Antibody changes at a huntingtin surface

The target is huntingtin from Cacopsylla melanoneura, possibly a single domain of it: MASLDKLVKSLESLNFLQTKSNQDETSVRRKEKISLCSTVTEMICSPNMKAAPNYSDVLTFAIESLLRMCNDNDSNVQMTADECLNKVIKAVVDRNIQKVLYELFKCPYF

The starting antibody Fv, numbered sequentially along each chain: VH: QVQLVQSGAEVKKPGASVKVSCKASGYTFDDYRDVWVRQAPGQGLEWMGDLFPKVSLTFYSENFKGRVTMTRDTSTSTVYMELSSLRSEDTAVYYCARSDYNTLAIDHWGQGTLVTVSS VL: DIQMTQSPSSLSASVGDRVTITCQASQDISRYLSWYQQKPGKAPKLLIYYANNLEDGVPSRFSGSGSGQDYTLTISSLQPEDFATYYCLQNDDEPYTFGQGTKLEIK

This is the structural model for those sequences.
């Protein structure tokens, strides 16, 4: 209950920061984006989270969110998002391959 | 034009249940959190819970857990909140609302539904 | 649960005054705070989101500031239509919690 909700809230915050500009884009938002990417990745890869009944939908949202961050204008954010996405893929590929492949090939830059 | 139109006022006896409806229009129904907030007469606002269809997540406030059920009907773009085992302290205006990424806030509210619980 | 404490609980001011309302969170909420205006018999209306972003259609006399645990709503030149109750809301961690409200009355 609480940990899954926290993960979803973190994903929403990550998407919010991607779509909205703040005054200090380079210093404050970069750090926050990187921290959220790492936090989301740790949560989605945890054994307790993988056992959640709606994990597949949350995983889809996480992969979509990390893919958007791979297209961020900041190269440090891009690099972190790419690393986080690879960790998520490695952690789930044997159980969720169809969903992972679907999300990867949904990206318009393929 | 985002609109959230709620069902009409209700009078209930203690121990009964109430189900308030909220019809959404003017936006993509499944993309937003459906939020419920209540306000007792002369009192402040209390978050009851929300439902996020994108991830099939429902979260209920501990104050209502076990008594509140939130559901939705995608075909009619309608959300429902059902509160069971009513008590007099459940007398309040009940608001449906929505939240999205662009604000991380509750950006649209229904008109409210007065539920009166009297012996 | 995160407690939100608003100050003051009520306030009387004249048209043209600068009004400041504060919210203090019981922990750092990382600017996940919004401000709402509610007039009697009406639903709340969003004014400010993410601490300092003005919602579309809200007059520029409204502004928000703050970070960490301390947040402020400011009305730079009070107008007659600003007579209302104001609430803050944190949405950093569930359960989401509102401040108890600040009733603003016109002198």
């Amino acid at each position: 209950m609480a940990s899954l909700d926290k993960l979803v809230k973190s994903l929403e915050s990550l998407n919010f920061l991607q779509t909205k500009s703040n005054q200090d884009e380079t210093s404050v938002r970069r750090k926050e984006k990187i921290s959220l990417c790492s936090t989301v990745t740790e949560m989605i890869c945890s054994p307790n989270m993988k056992a959640a009944p709606n994990y597949s939908d949350v995983l889809t949202f996480a992969i979509e969110s990390l893919l958007r961050m791979c297209n961020d204008n900041d190269s440090n954010v891009q690099m972190t998002a790419d690393e986080c996405l690879n960790k998520v893929i490695k952690a789930v590929v044997d159980r969720n391959i169809q969903k992972v492949l679907y999300e990867l090939f949904k990206c318009p830059y393929f | 034009q985002v609109q959230l139109v709620q069902s009409g006022a209700e009078v209930k006896k203690p121990g009964a249940s109430v189900k308030v409806s909220c019809k959404a229009s003017g936006y993509t129904f499944d993309d937003y959190r459906d939020v419920w907030v209540r306000q007792a007469p002369g009192q402040g606002l209390e978050w009851m819970g929300d439902l996020f269809p994108k991830v099939s997540l429902t979260f209920y406030s501990e104050n209502f857990k076990g008594r509140v059920t939130m559901t939705r009907d995608t075909s009619t773009s309608t959300v429902y909140m059902e509160l069971s085992s009513l008590r007099s302290e459940d007398t309040a205006v009940y608001y449906c609302a929505r939240s999205d990424y662009n604000t991380l806030a509750i950006d649209h509210w229904g008109q409210g539904t007065l539920v009166t619980v009297s012996s | 649960d995160i407690q939100m404490t608003q100050s003051p609980s009520s306030l009387s001011a004249s048209v043209g005054d600068r009004v400041t309302i504060t919210c203090q969170a019981s922990q750092d909420i990382s600017r996940y705070l919004s401000w709402y205006q509610q007039k009697p018999g009406k639903a709340p209306k969003l004014l400010i989101y993410y601490a300092n972003n003005l919602e579309d259609g809200v007059p520029s006399r409204f502004s928000g500031s703050g970070s960490g645990q301390d947040y402020t709503l400011t009305i730079s030149s009070l107008q007659p239509e600003d007579f209302a109750t104001y609430y803050c809301l944190q949405n950093d961690d569930e359960p989401y919690t509102f401040g108890q409200g600040t009733k603003l009355e016109i002198k």

Every structure here is computed, and every effect comes from a model's assessment of the interface rather than from measurement.

1. We begin with light-chain Tyr50→Leu + Asn91→Tyr, and predicted affinity decreases sharply. In the working design, Tyr50 in CDR-L2 rests against target Phe16 and hydrogen-bonds to target Glu32, while Asn91 in CDR-L3 makes a backbone hydrogen bond with target Lys9. Leucine has neither ring nor hydroxyl, but the candidate has no reliable placement, so we cannot tell which change matters.

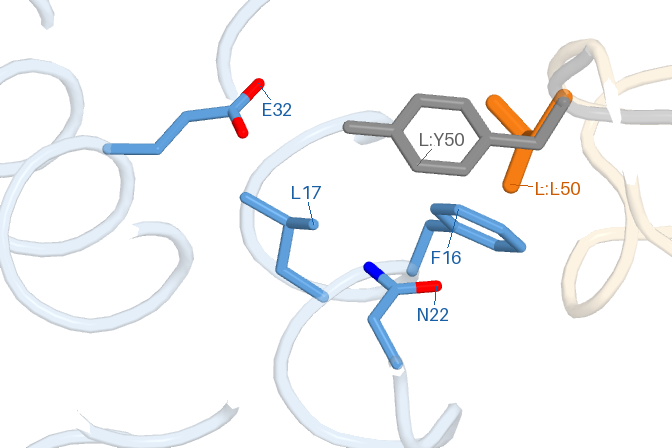
Light-chain Tyr50→Leu, overlaid on the earlier pose, with the old side chain gray, the new one orange and target Phe16, Leu17, Asn22 and Glu32 blue. In every panel, a dashed line is a polar contact in that particular model; the discussion ignores those that don't recur across predictions.

2. Heavy-chain Arg33→Glu + Phe59→Val + light-chain Tyr32→Phe is predicted to bind much more weakly. Arg33 in CDR-H1 forms a salt bridge with target Glu12, which glutamate would probably repel. Valine shrinks CDR-H2's contact surface for target Met1 and Asp5, and phenylalanine removes CDR-L1's hydroxyl near target Ser13 and Glu32. The new contacts are uncertain.

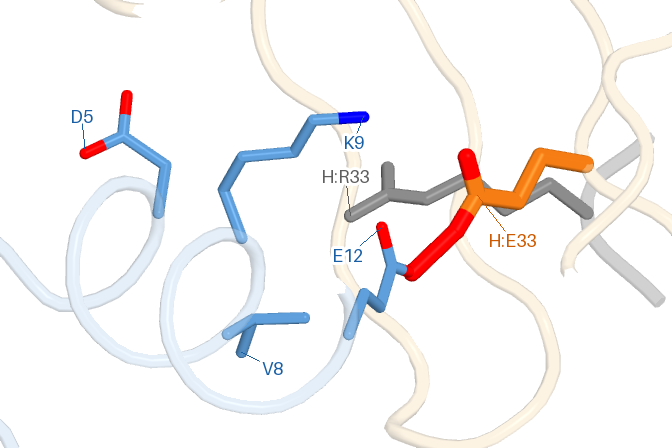
Heavy-chain Arg33→Glu near target Asp5, Val8, Lys9 and Glu12.

3. With light-chain Tyr49→Trp + Tyr50→Asp, predicted affinity decreases steeply. Framework Tyr49 normally joins Tyr50 against target Phe16. Tryptophan may be too bulky, and aspartate could bring negative charge near target Glu32, though the model settles on no arrangement.

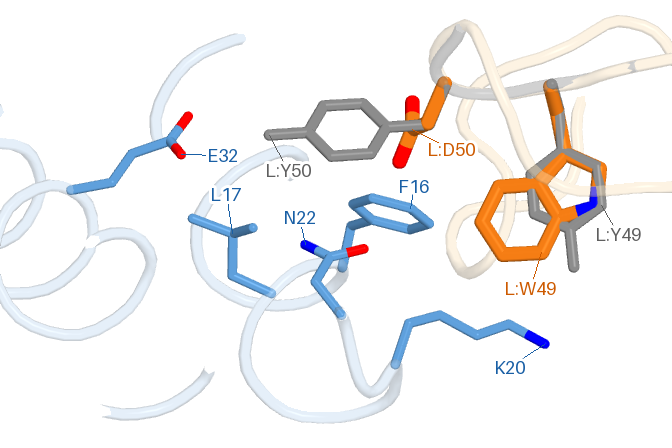
Light-chain Tyr49→Trp + Tyr50→Asp, overlaid on the earlier pose, near target Phe16, Leu17 and Glu32.

4. Next comes heavy-chain Arg33→Gly + light-chain Tyr49→Ile + Tyr50→Thr, predicted to bind far more weakly. Glycine gives up the salt bridge to target Glu12, and both rings beside target Phe16 disappear. Either loss could explain why docking becomes uncertain.

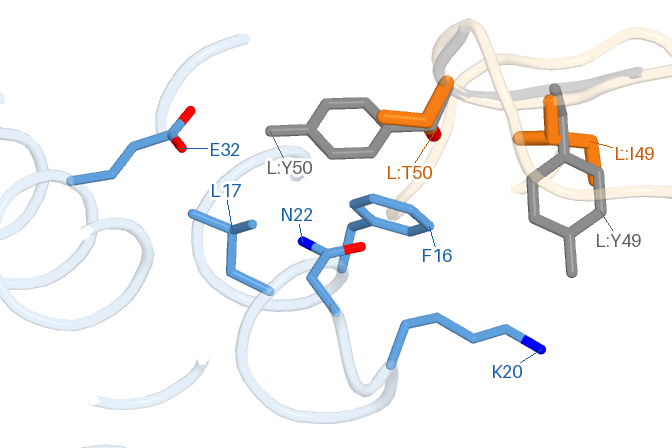
Light-chain Tyr49→Ile + Tyr50→Thr, overlaid on the earlier pose, near target Phe16, Leu17 and Glu32.

5. For heavy-chain Phe52→Pro + Ser56→Gly, both in CDR-H2, predicted affinity decreases. Phe52 spans target Val8, Glu12 and Phe61, whereas proline reaches only Val8. Glycine loses serine's hydrogen bond to target Asp57. The antibody shifts, and heavy-chain Lys54 loses its salt bridge to target Glu64; contacts gained elsewhere apparently do not compensate.

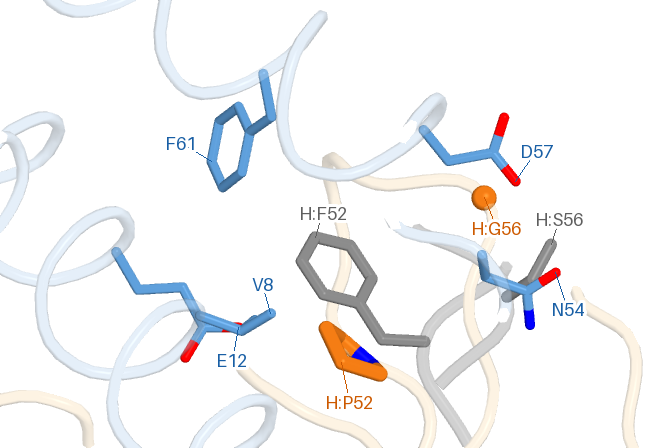
Heavy-chain Phe52→Pro + Ser56→Gly near target Val8, Glu12, Asp57 and Phe61.

6. Heavy-chain Arg33→Asn + Phe52→Arg is predicted to bind more tightly. Asn33 hydrogen-bonds to target Glu12 in place of the old salt bridge. Arg52 gives up target Phe61 but keeps Val8 and forms salt bridges with Asp5 and Glu12. Positive charge seems better placed here, between acidic residues, although the changes are not tested separately. This becomes the working design.

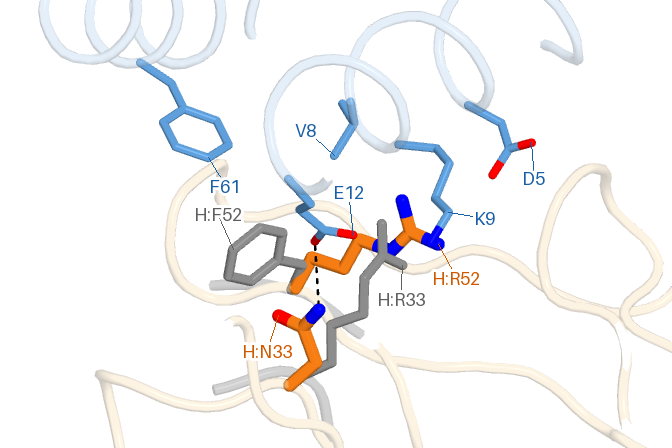
Heavy-chain Arg33→Asn + Phe52→Arg near target Asp5, Val8, Glu12 and Phe61.

7. In CDR-H3, heavy-chain Tyr101→Phe + Leu104→Val gives a large decrease in predicted affinity. Tyr101 lies against target Glu12 and Phe61, and Leu104 against target Ser13 and Phe16. Losing a hydroxyl and shortening a hydrophobic side chain look like modest steps, yet together they leave no trustworthy complex.

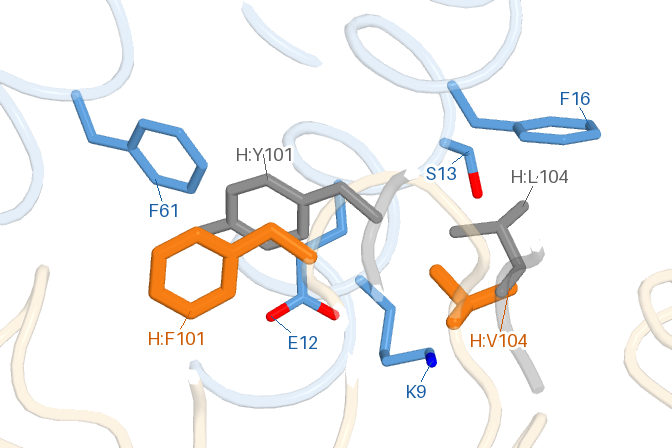
Heavy-chain Tyr101→Phe + Leu104→Val near target Glu12, Ser13, Phe16 and Phe61.

8. Predicted affinity decreases markedly with heavy-chain Asn33→Arg + Thr58→Ile + light-chain Ser30→Tyr. Of the old residues, only Asn33 has a steady contact, with target Glu12. Restoring arginine might crowd heavy-chain Arg52 with like charge, but the placement is unresolved and the other changes may contribute.

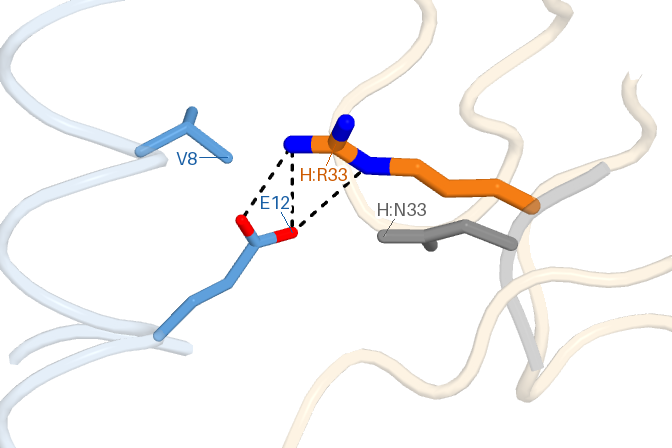
Heavy-chain Asn33→Arg near target Val8 and Glu12.

9. Heavy-chain Leu104→Ser + light-chain Asn91→Phe is predicted to bind much more weakly. Serine removes hydrophobic bulk beside target Phe16, and phenylalanine may disturb the loop that hydrogen-bonds to target Lys9. Without a dependable structure, both remain guesses.

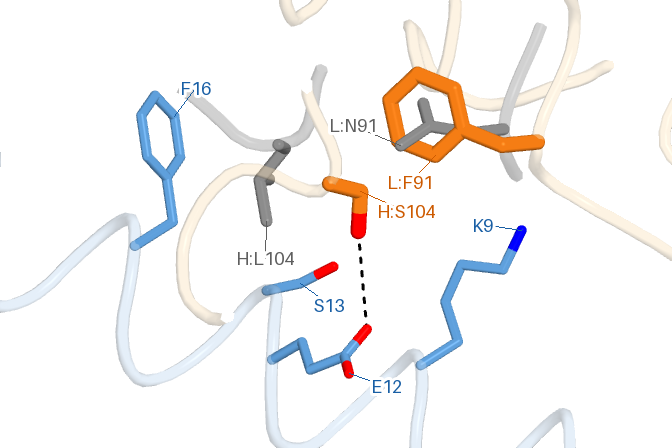
Heavy-chain Leu104→Ser + light-chain Asn91→Phe near target Lys9, Ser13 and Phe16.

10. With heavy-chain Leu57→Ile + light-chain Tyr96→Gly, predicted affinity decreases. In CDR-H2, isoleucine keeps target Leu4 but loses target Asn54. In CDR-L3, Tyr96 only grazes target Asp5 and Lys9, and glycine makes no lasting contact. Light-chain Glu94 gains a salt bridge to target Lys9, but light-chain Asp92 loses its bridge to target Lys6, and heavy-chain Phe59 leaves target Leu4. The fit may simply be looser.

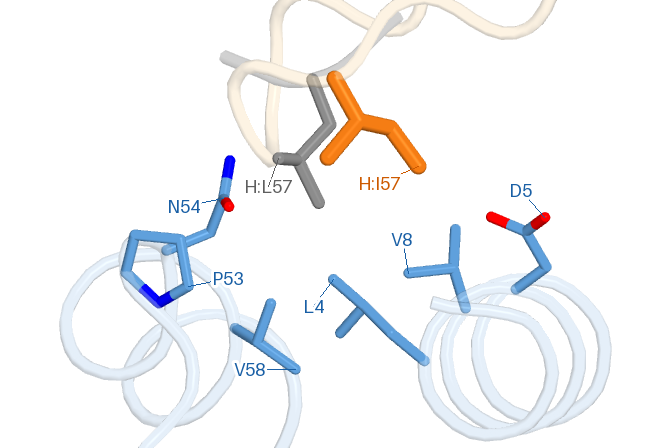
Heavy-chain Leu57→Ile near target Leu4, Val8, Pro53 and Asn54.

11. For heavy-chain Leu57→Lys + light-chain Asn91→Ser, the decrease in predicted affinity is large. Lysine would put a charge where leucine meets target Leu4, and serine might alter the backbone hydrogen bond with target Lys9. The model cannot place this candidate reliably.

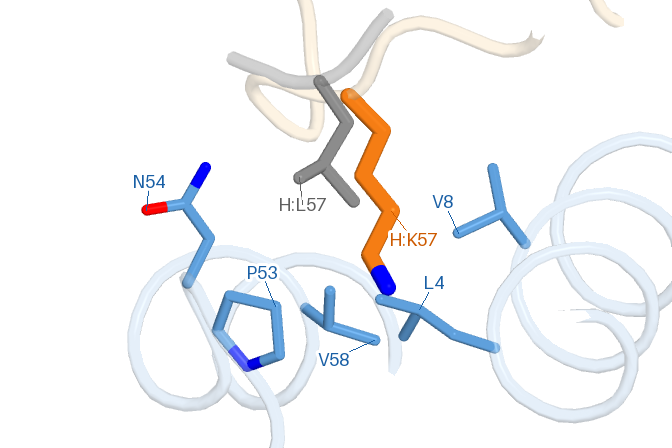
Heavy-chain Leu57→Lys, overlaid on the earlier pose, near target Leu4, Val8 and Asn54.

12. With heavy-chain Asp30→Thr + Asp107→Ser + light-chain Tyr96→Asp, predicted affinity increases. The heavy-chain positions, in CDR-H1 and CDR-H3, have no steady target contact before or after. Asp96 turns a glancing contact into a salt bridge with target Lys9, and may offset the charge of heavy-chain Arg52, now near that lysine. That is the likeliest explanation, though indirect effects remain possible. We carry all three changes forward.

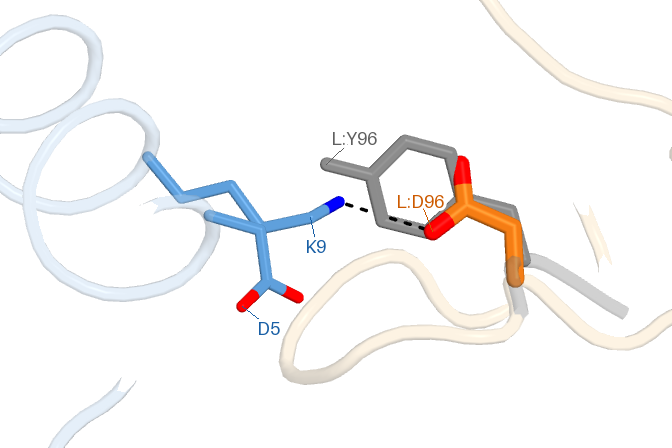
Light-chain Tyr96→Asp near target Asp5 and Lys9.

13. Heavy-chain Tyr101→Phe + Thr103→Arg + light-chain Tyr32→Ser leaves predicted affinity about the same. Phe101 loosens against target Glu12, and Arg103, like threonine, just brushes target Phe16. Ser32 loses the hydrogen bonds to target Ser13 and Glu32, while light-chain Arg31 gains a salt bridge to that glutamate, perhaps compensating. Tolerance of Phe101 here casts suspicion on Val104 in candidate 7. The working design stays.

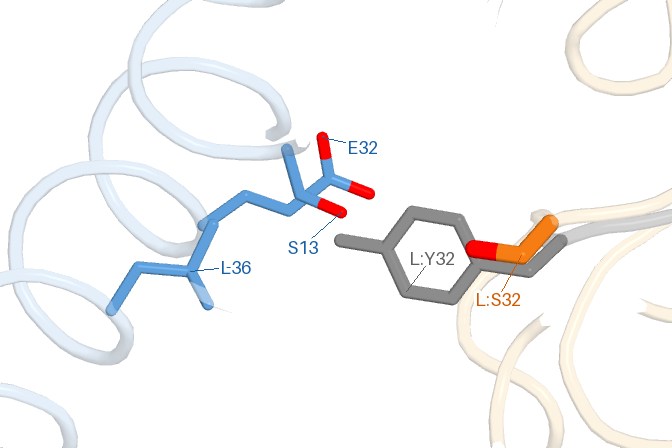
Light-chain Tyr32→Ser near target Ser13, Glu32 and Leu36.

14. Heavy-chain Ser56→Pro + Phe59→Val + light-chain Tyr49→Ile is predicted to bind far more weakly. Proline could distort the turn that hydrogen-bonds to target Asn54. The other changes remove rings, one against target Leu4 and Asp5, the other against target Phe16, along with a hydrogen bond to target Lys20. No convincing arrangement emerges.

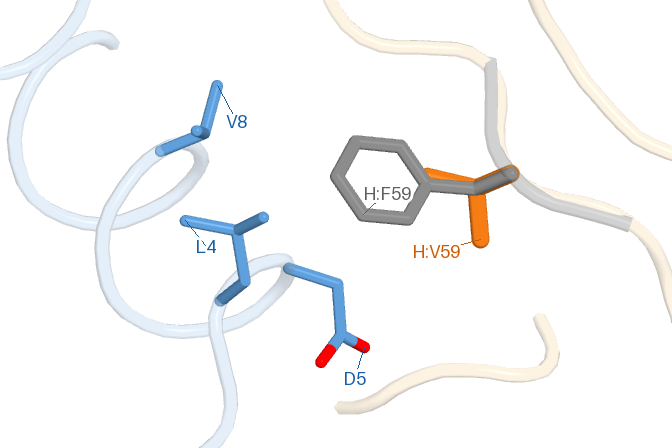
Heavy-chain Phe59→Val, overlaid on the earlier pose, near target Leu4, Asp5 and Val8.

15. Heavy-chain Tyr101→Leu + Leu104→Arg + light-chain Tyr50→Trp brings a steep decrease in predicted affinity. Leu101 keeps target Glu12 and adds a backbone hydrogen bond with target Ser13. But Arg104 abandons target Glu12, Ser13 and Phe16 for Lys9, and Trp50 leaves target Phe16 and Leu17, only skimming Glu32. Heavy-chain Asn102 now meets target Phe16, apparently a poor replacement for that hydrophobic cover.

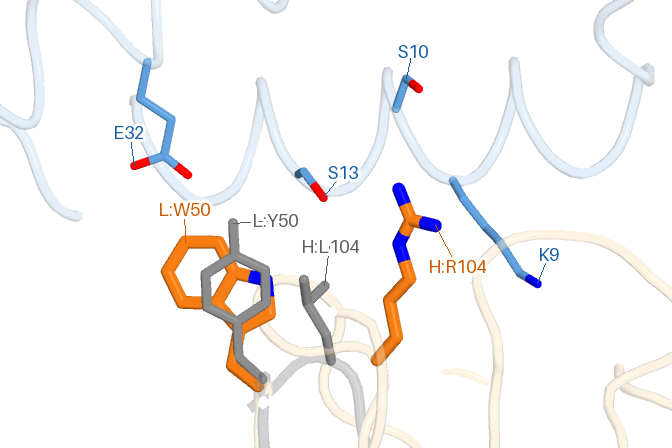
Heavy-chain Leu104→Arg + light-chain Tyr50→Trp, with the old binder overlaid on the new pose, near target Lys9, Ser13 and Glu32.

16. Heavy-chain Lys54→Arg + light-chain Tyr32→Asn is predicted to bind more tightly. In CDR-H2, arginine keeps lysine's contact with target Phe61 and salt bridge to target Glu64; its flat, charged tip may suit both. Asn32 gives up the hydrogen bonds to target Ser13 and Glu32. Light-chain Arg31 switches its salt bridge from target Glu25 to Glu32, and light-chain Asp93 gains contacts with target Ser3 and Lys6. These trades do not clearly explain the gain. We keep both changes.

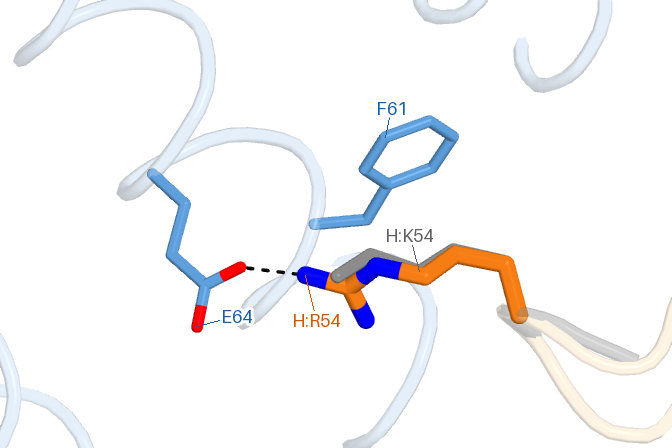
Heavy-chain Lys54→Arg near target Phe61 and Glu64.

The best design combines candidates 6, 12 and 16, has a confidently modelled interface, and is predicted to bind far more tightly than the start: VH: QVQLVQSGAEVKKPGASVKVSCKASGYTFTDYNDVWVRQAPGQGLEWMGDLRPRVSLTFYSENFKGRVTMTRDTSTSTVYMELSSLRSEDTAVYYCARSDYNTLAISHWGQGTLVTVSS VL: DIQMTQSPSSLSASVGDRVTITCQASQDISRNLSWYQQKPGKAPKLLIYYANNLEDGVPSRFSGSGSGQDYTLTISSLQPEDFATYYCLQNDDEPDTFGQGTKLEIK

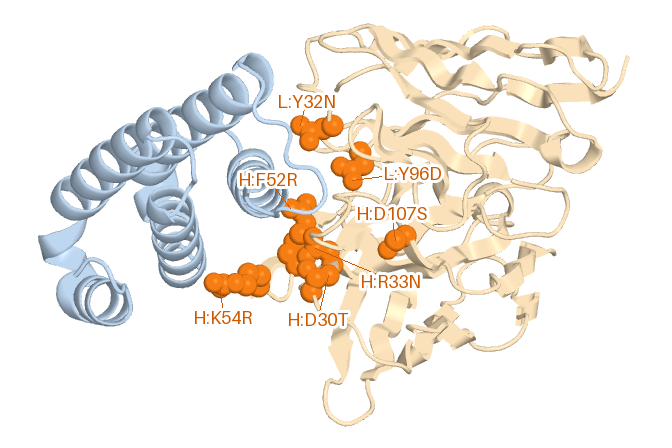
The final complex, with the target pale blue, the binder pale orange and side chains that differ from the start as orange spheres.

So what does this target want? The predictions favor matching its charges locally: heavy-chain Arg52 for target Asp5, with neutral heavy-chain Asn33 for target Glu12; heavy-chain Arg54 for target Glu64; light-chain Arg31 for target Glu32; and light-chain Asp92 and Asp96 for target Lys6 and Lys9.

They also favor hydrophobic cover. Heavy-chain Leu104 and light-chain Tyr49 and Tyr50 surround target Phe16. Heavy-chain Val55, Leu57 and Phe59 cover the patch around target Leu4, Val8 and Phe61, with heavy-chain Tyr101 adding a ring and heavy-chain Ser56 a backbone hydrogen bond to target Asn54. Light-chain position 32 can be small and polar.

The predictions argue against shrinking, enlarging or charging the residues around target Phe16, putting proline in CDR-H2, or replacing heavy-chain Leu57, heavy-chain Phe59 or light-chain Asn91. Since every candidate combines changes, these preferences remain inferences.